A tryptophan on a beta strand, with tyrosines and a glycine-rich loop nearby, marks the binding site on this target, a YchJ family protein from Actinomycetes. The binder is a helical miniprotein of 64 residues. Nothing here is measured in an experiment: structures and binding effects are all computational predictions.

Target sequence: MDTAAPRDDDAPCPCGRGGSFGALTFARCCGRWTGPGAPPAPDAESLMRSRYSAYVRGDGTHVTATWDPLTRPGDLDLDGGPQWLGLQVLDAGDDGVEQGHAAAHVEFVATYRGADGRVHRMHERSRFTRRGERWFYVDGDVT

Starting binder: SKEEIIKELKEELKEVEELIDYYYKKMEEAKHFFADIQKYEKKLAPLYKRKRYLEEKIKELENQ

Folding the sequences together gives this model.
Amino acid sequence: MDTAAPRDDDAPCPCGRGGSFGALTFARCCGRWTGPGAPPAPDAESLMRSRYSAYVRGDGTHVTATWDPLTRPGDLDLDGGPQWLGLQVLDAGDDGVEQGHAAAHVEFVATYRGADGRVHRMHERSRFTRRGERWFYVDGDVT
Amino acid sequence: SKEEIIKELKEELKEVEELIDYYYKKMEEAKHFFADIQKYEKKLAPLYKRKRYLEEKIKELENQ
């Protein structure tokens, strides 16, 4: 039983996405696309946000399941990682068709507290492809 | 002796600091997406814990 990180789906979504009346809860945001039986995320941005939330929550199953099989690393262990502090999406868009699959990008900044106690910033332009009805993360360019 | 213990602790501190620098270099060479940050920060965490311990112990012994 994990009592240190309650799975309170009514907490604000880690990804920080807002709705008409303030911050969305996890259940009404990234949680819609996460877990057994969840429908496909509707676009690459929603998929990317759900992957960020999975890193925050330690949900390696979701991270692995949403990674393109051709680029996915062999082993993934989310125990003992950094404290993720925030996410800001800068841009998202369609990139046409690449190698027979719809392609998209999401550009974002994420911040985290490192082992040195300092706040660090990561900027990435991530690439996604759609296979069937589902979007998958492929890789990205980090600056 | 106390001086010899301090010397040994400082030598270990230097080795820990070199490993910390190594992992930051690896992070600069990686793509810096979530998985790489997760991977290398996990390696850095015990090193920073050890570094803080060594720094505190050396300070204590030098102030006796």

That tryptophan is the target's Trp84. The binder's second helix lies across it, presenting Phe34 and Ile37, with Gln38, Glu41 and Lys42 farther along. Each variant is compared with the baseline, the best design so far.

Does leucine in place of Ile37, with phenylalanine in place of Leu44, help, hurt or do neither? It hurts predicted binding. Leu37 still meets the target's Trp84 and Tyr112 and adds Pro82, while position 44 only grazes the target's Ala115 either way. The binder's Glu41 slips off Tyr112 and its Lys42 loses a backbone hydrogen bond, suggesting a slightly unsettled helix.

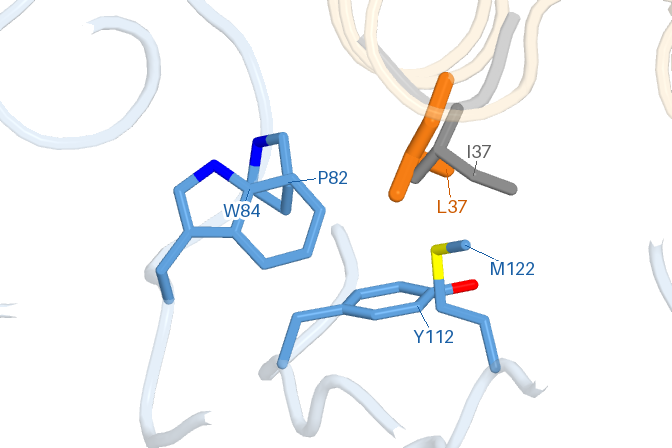
Leucine in place of Ile37 near Pro82, Trp84, Tyr112 and Met122, with the old side chain gray, the new one orange and target residues blue. Only one of the repeated predictions is pictured each time, with dashes for its possible hydrogen bonds; the text follows the consensus of the predictions, so the two can differ.

Is arginine in place of His32, with asparagine in place of Phe34, deleterious to binding? Yes, severely so in the prediction, which finds no reliable arrangement for the complex. His32 hardly touches the target, but Phe34 fills a pocket lined by the target's Tyr52, Tyr55, Trp84, Phe108, Ala110 and Met122. A small polar amide probably suits those greasy walls poorly.

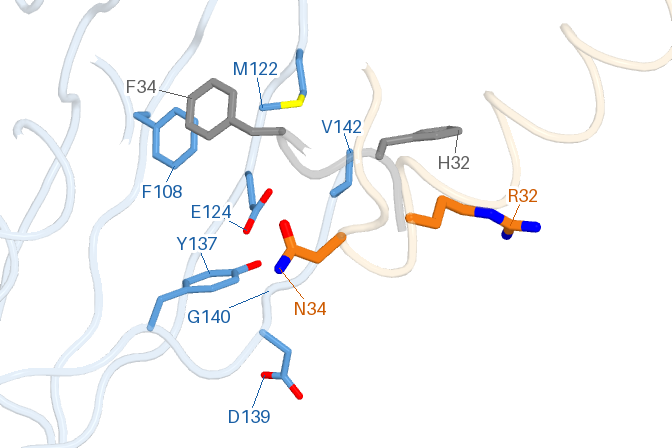
Asparagine in place of Phe34 and arginine in place of His32, overlaid on the earlier pose near the target's Phe108, Met122 and Glu124.

How would you classify a variant with leucine in place of His32, phenylalanine in place of Ala35, tyrosine in place of Gln38 and arginine in place of Lys42? It is predicted to reduce affinity. Phe35 reaches beyond the target's Trp67 to Pro73 and Leu76, Tyr38 hydrogen-bonds to Trp84, and Leu32 makes only glancing contact. However, Arg42 lacks lysine's salt bridge to the target's Asp77, and the binder's Ile37 leaves Trp84. Those losses may outweigh the new contacts.

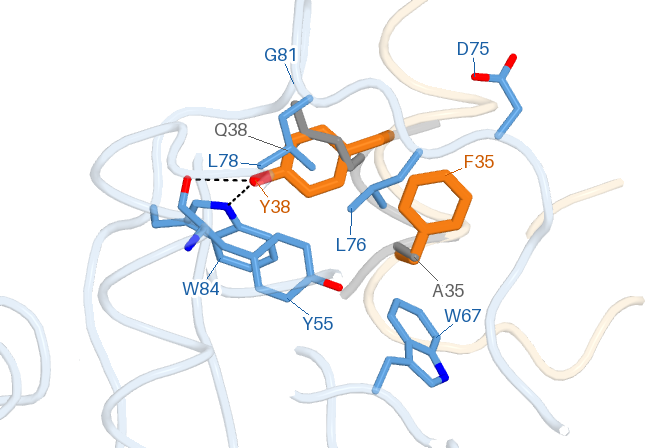
Tyrosine in place of Gln38 and phenylalanine in place of Ala35, near the target's Tyr55, Trp67, Leu76 and Trp84.

What is your call on arginine in place of His32 alone: keep, cut or indifferent? Indifferent; predicted binding is flat, and histidine stays. A faint touch on the target's Glu124 gives way to no lasting contact. This points to Asn34 as the likely trouble in the earlier pair.

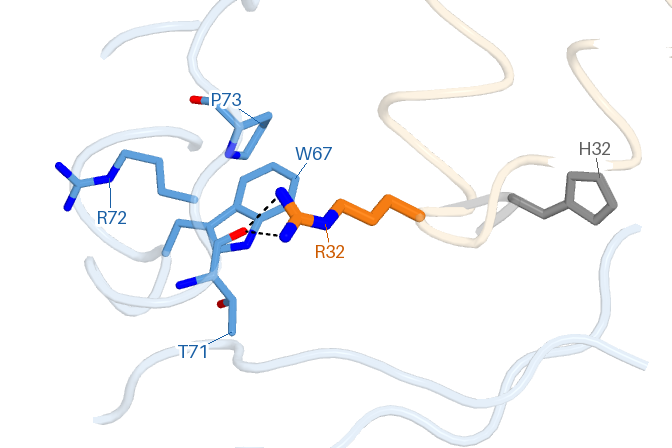
Arginine in place of His32 near the target's Trp67, Arg72 and Pro73, with the old binder overlaid on the new pose.

Would the binder bind better or worse with arginine in place of Glu28 and methionine in place of Phe34? Better, the prediction says, and both changes enter the baseline. Met34 keeps the target's Tyr52, Tyr55, Trp84 and Met122 but gives up Phe108 and Ala110. A flexible hydrophobic chain may settle more comfortably than a rigid ring. Position 28 has no stable contact before or after, yet could act through charge or helix stability, so the credit cannot be assigned.

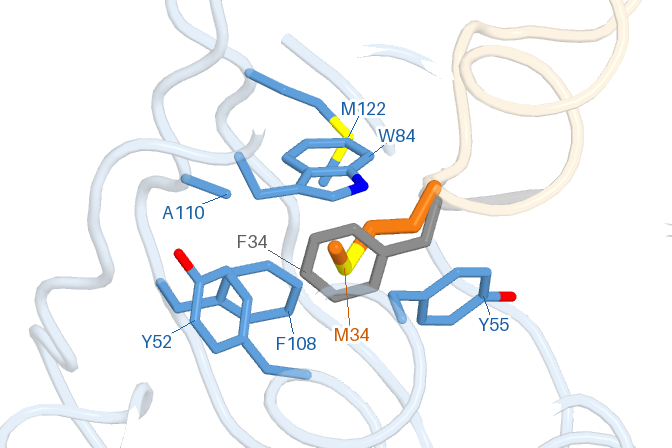
Methionine in place of Phe34 among the target's Tyr52, Tyr55, Trp84, Phe108, Ala110 and Met122.

How do you rate methionine in place of Ile37? It hurts in the model. In this baseline, isoleucine touches the target's Trp84, Tyr112 and Met122. Methionine misses Met122, and the binder's Phe33 loses the target's Glu124. Isoleucine's compact, branched shape seems to fit here better.

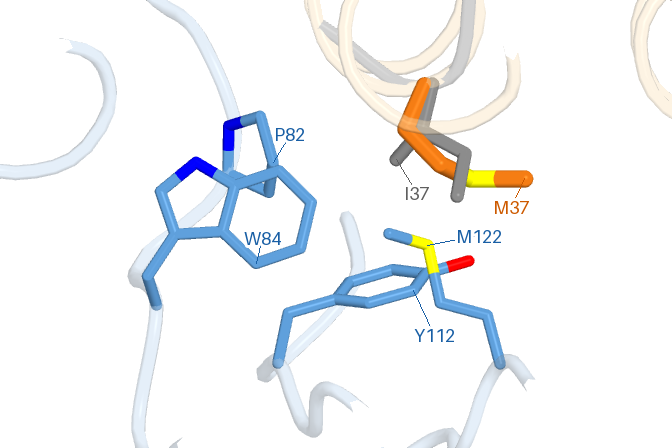
Methionine in place of Ile37 beside the target's Pro82, Trp84, Tyr112 and Met122.

Is methionine in place of Lys31 harmful? Yes, it is predicted to weaken binding. This residue, in the loop between the binder's helices, brushes the target's Val142 as lysine, and Gly140 too as methionine. Such faint contacts do not explain the result.

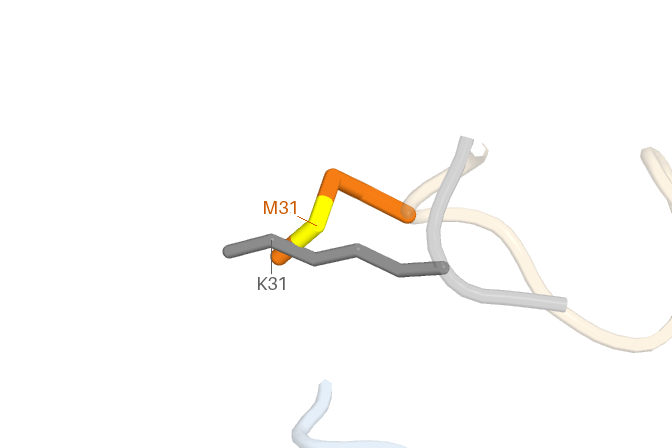
Methionine in place of the binder's Lys31, with no target residue close enough to draw.

Is glutamine in place of Tyr24, with valine in place of Tyr48, affinity-enhancing, affinity-reducing or neutral? Affinity-reducing, by prediction. Tyr48 rests against the target's Ala115 and Asp116, whereas valine scarcely reaches Ala115. Gln24 loses tyrosine's light touch on Asp116. A new salt bridge from the binder's Lys39 to the target's Asp75 apparently cannot make up for uncovering this edge.

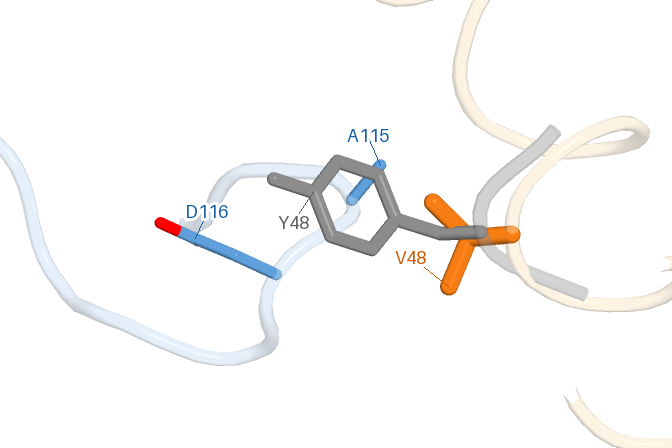
Valine in place of Tyr48 near the target's Ala115 and Asp116.

Would you keep or cut a variant with glutamate in place of both Lys31 and Lys42, serine in place of Gln38 and valine in place of Leu44? Cut; predicted binding worsens greatly. Glu42 puts a negative charge beside the target's Asp77, turning attraction into likely repulsion. Ser38 loses glutamine's hydrogen bonds to the target's Trp84 and Leu78 backbone. Glu31 remains peripheral, and Val44 rests on the target's Ala115.

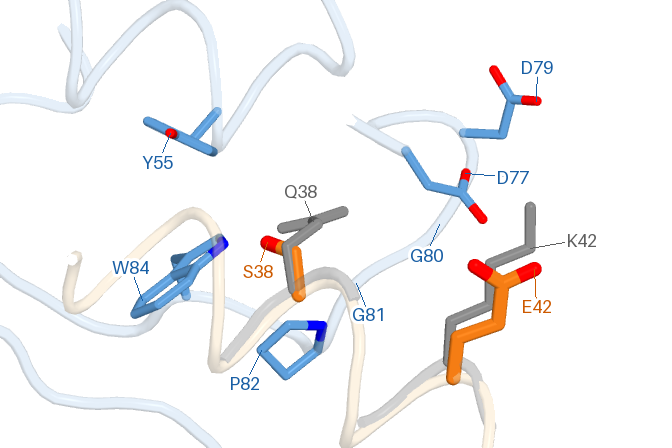
Serine in place of Gln38 and glutamate in place of Lys42, near the target's Asp77, Asp79 and Trp84.

Is binding better or worse with methionine in place of Phe33, arginine in place of both Gln38 and Tyr48, and aspartate in place of Glu41? Far worse, apparently, as the model cannot place the binder with confidence. Glu41 normally lies along the target's Pro82, Tyr112 and Gly114 and hydrogen-bonds to the Ala115 backbone. Aspartate may be too short for that, and Arg38 may bring charge into a snug spot, but neither is tested alone.

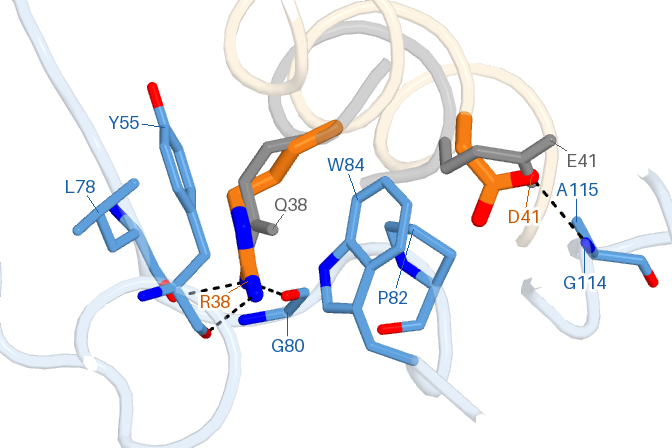
Arginine in place of Gln38 and aspartate in place of Glu41, near the target's Tyr55, Pro82, Trp84 and Ala115.

Does threonine in place of Met34, with serine in place of Lys42, help or hurt? It hurts computed binding. Thr34 gains a hydrogen bond from its backbone to the target's Glu124, but no longer reaches Tyr52 or Met122. Ser42 loses the links to the target's Asp77 and Asp79. Both side chains look too short for their surroundings.

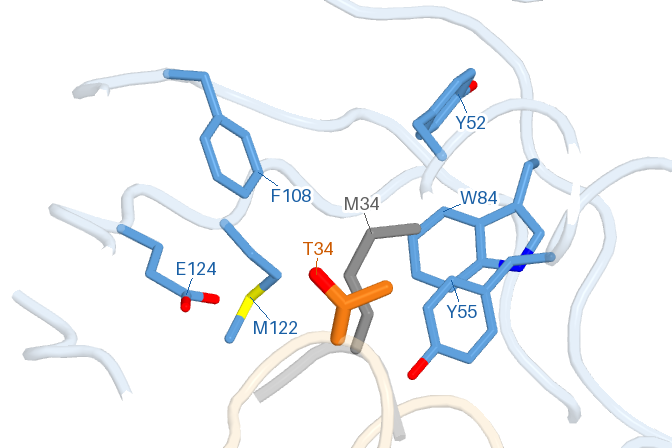
Threonine in place of Met34 near the target's Tyr52, Tyr55, Trp84, Met122 and Glu124.

Is methionine in place of Gln38 deleterious? No, it is predicted to be neutral, and the baseline keeps glutamine. Methionine forfeits the hydrogen bonds to the target's Leu78 and Trp84, but nestles against Tyr55, Pro82 and Trp84 as well as Leu78 and Gly81. Nonpolar contact seems to repay the lost bonds about evenly.

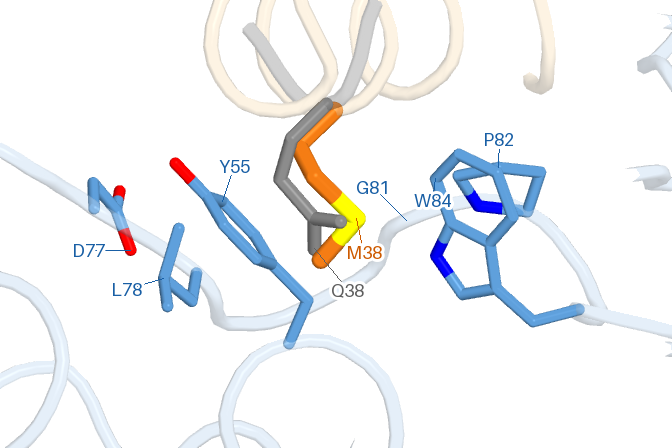
Methionine in place of Gln38 among the target's Tyr55, Leu78, Gly81, Pro82 and Trp84.

Which class fits proline in place of Ile37, arginine in place of Glu41, methionine in place of Lys42 and lysine in place of the binder's Arg52? Strongly affinity-reducing in the prediction, with no trustworthy binding geometry. Proline inside a helix removes a backbone hydrogen bond and may kink the stretch facing the target's Trp84. The variant also reverses the charge at 41 and removes the partner of the target's Asp77, so several causes are plausible.

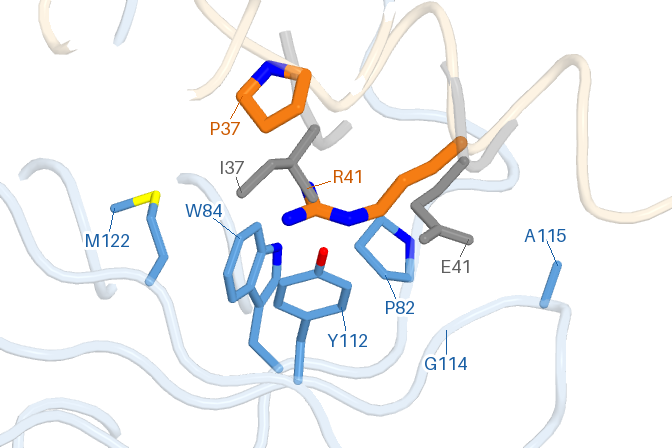
Arginine in place of Glu41 and proline in place of Ile37, overlaid on the earlier pose near the target's Trp84, Tyr112 and Ala115.

What is your call on isoleucine in place of Met34, valine in place of both Leu44 and Ala45, and methionine in place of the binder's Arg52? Cut; modelled binding falls sharply. Ile34 trades the target's Tyr52 for Phe108, both valines lean on its Ala115, and the binder's Met52 has no lasting contact. These shifts hardly explain so large a drop, though adding beta-branched residues may destabilize the helix.

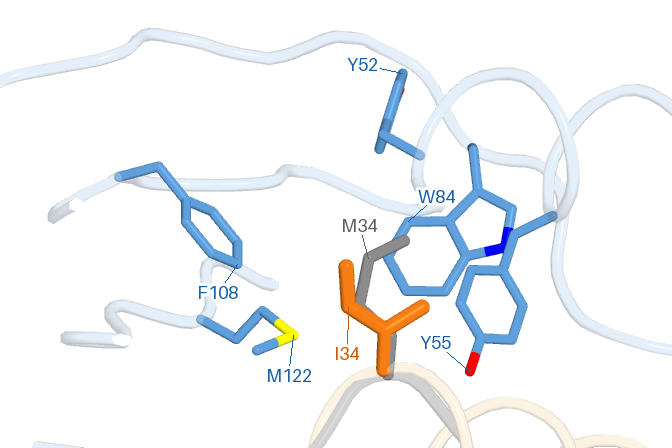
Isoleucine in place of Met34 among the target's Tyr52, Tyr55, Trp84, Phe108 and Met122.

Would the binder do better or worse with phenylalanine in place of Ile37 and leucine in place of Gln38? Much worse, according to the model. Both positions lose the target's Trp84, and Leu38 also loses Leu78, though it picks up Tyr55 and Pro82. Hydrophobicity alone seems insufficient without the right shape.

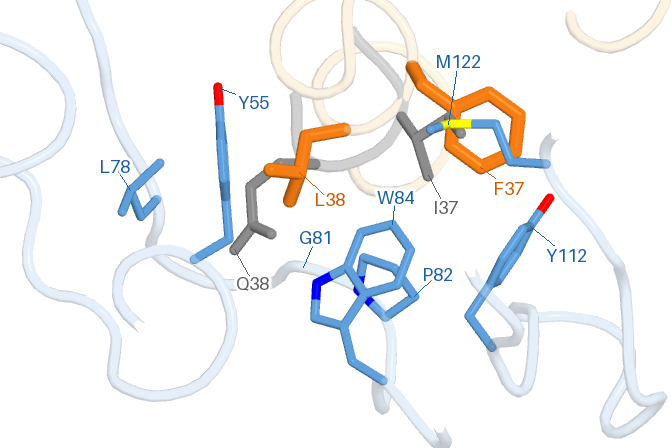
Leucine in place of Gln38 and phenylalanine in place of Ile37, near the target's Tyr55, Trp84, Tyr112 and Met122.

How do you rate proline in place of Phe33? It helps predicted binding and joins the baseline. Proline keeps the ring's contacts with the target's Glu124, Gly140 and Val142 and adds Met122. The binder's Lys31 now forms a backbone-to-backbone hydrogen bond with Gly140, His32 meets the target's Trp67, and Met34 exchanges Met122 for Phe108. Position 33 begins the helix, where proline is well tolerated and may steady the preceding loop.

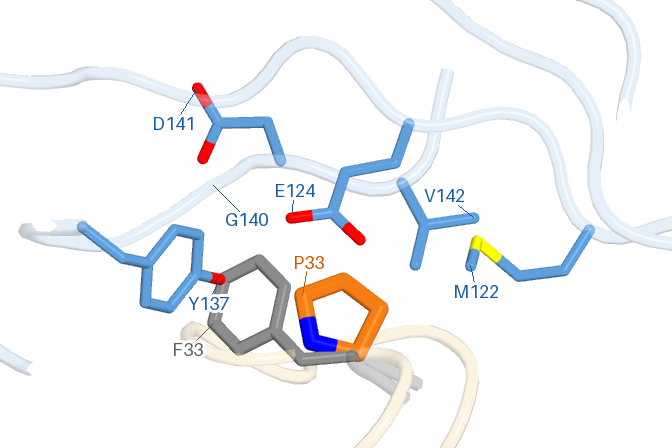
Proline in place of Phe33 near the target's Met122, Glu124, Gly140 and Val142.

Is it deleterious to put isoleucine in place of Met27, methionine in place of both Gln38 and Leu44, and lysine in place of Ala45? No, it is predicted to be advantageous, and all the changes are kept. Where alanine only grazes the target's Ala115, Lys45 lies against it and hydrogen-bonds to the backbone of Gly80 and Gly81. Met38 again covers the target's Tyr55, Pro82 and Trp84, while Ile27 and Met44 stay marginal. Since Met38 alone is neutral on the previous baseline, Lys45 is a plausible contributor, though it is never isolated.

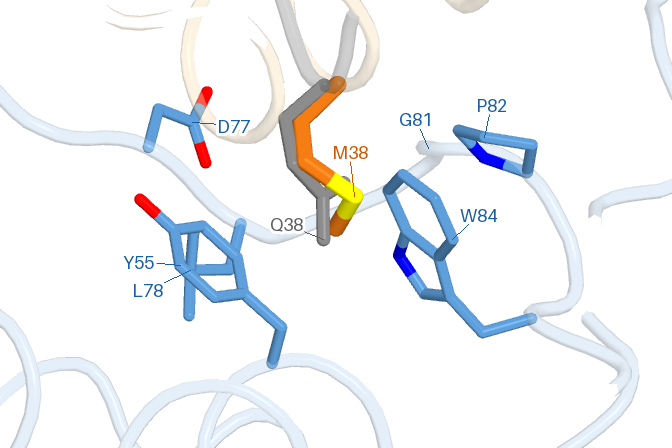
Methionine in place of Gln38 beside the target's Tyr55, Asp77, Leu78, Pro82 and Trp84.

This variant is the best overall, with a confidently modelled interface and far better predicted binding than the start.

Final binder: SKEEIIKELKEELKEVEELIDYYYKKIREAKHPMADIMKYEKKMKPLYKRKRYLEEKIKELENQ

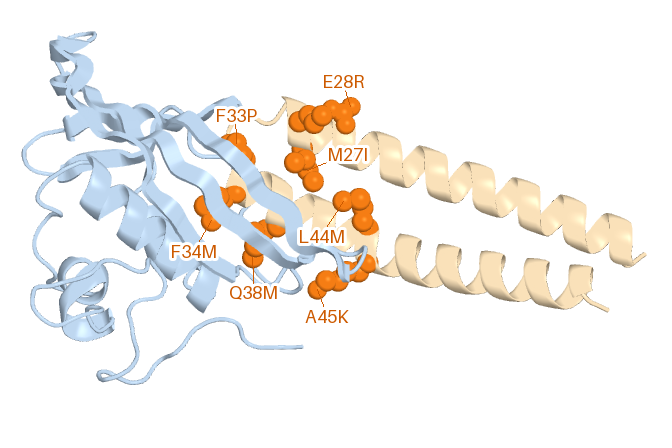
The final complex, with the target pale blue, the binder pale orange and side chains that differ from the start as orange spheres.

What does this target want? The predictions favor a helix that surrounds its Trp84 with well-fitted nonpolar side chains: methionine at binder position 34, isoleucine at 37, and methionine or glutamine at 38. They favor proline at 33 to begin that helix. Farther along, the best design uses Glu41 to reach the target's Tyr112 and Ala115, Lys42 to pair with its Asp77, Lys45 to bond with its glycine-rich loop, and Tyr48 to cover its Ala115 and Asp116.

The predictions disfavor methionine at 31 and any of the tested replacements for Ile37. On the weaker evidence of combined changes, they also argue against small polar residues at 34, loss of the lysine at 42, proline in mid-helix, and piling beta-branched residues into that helix.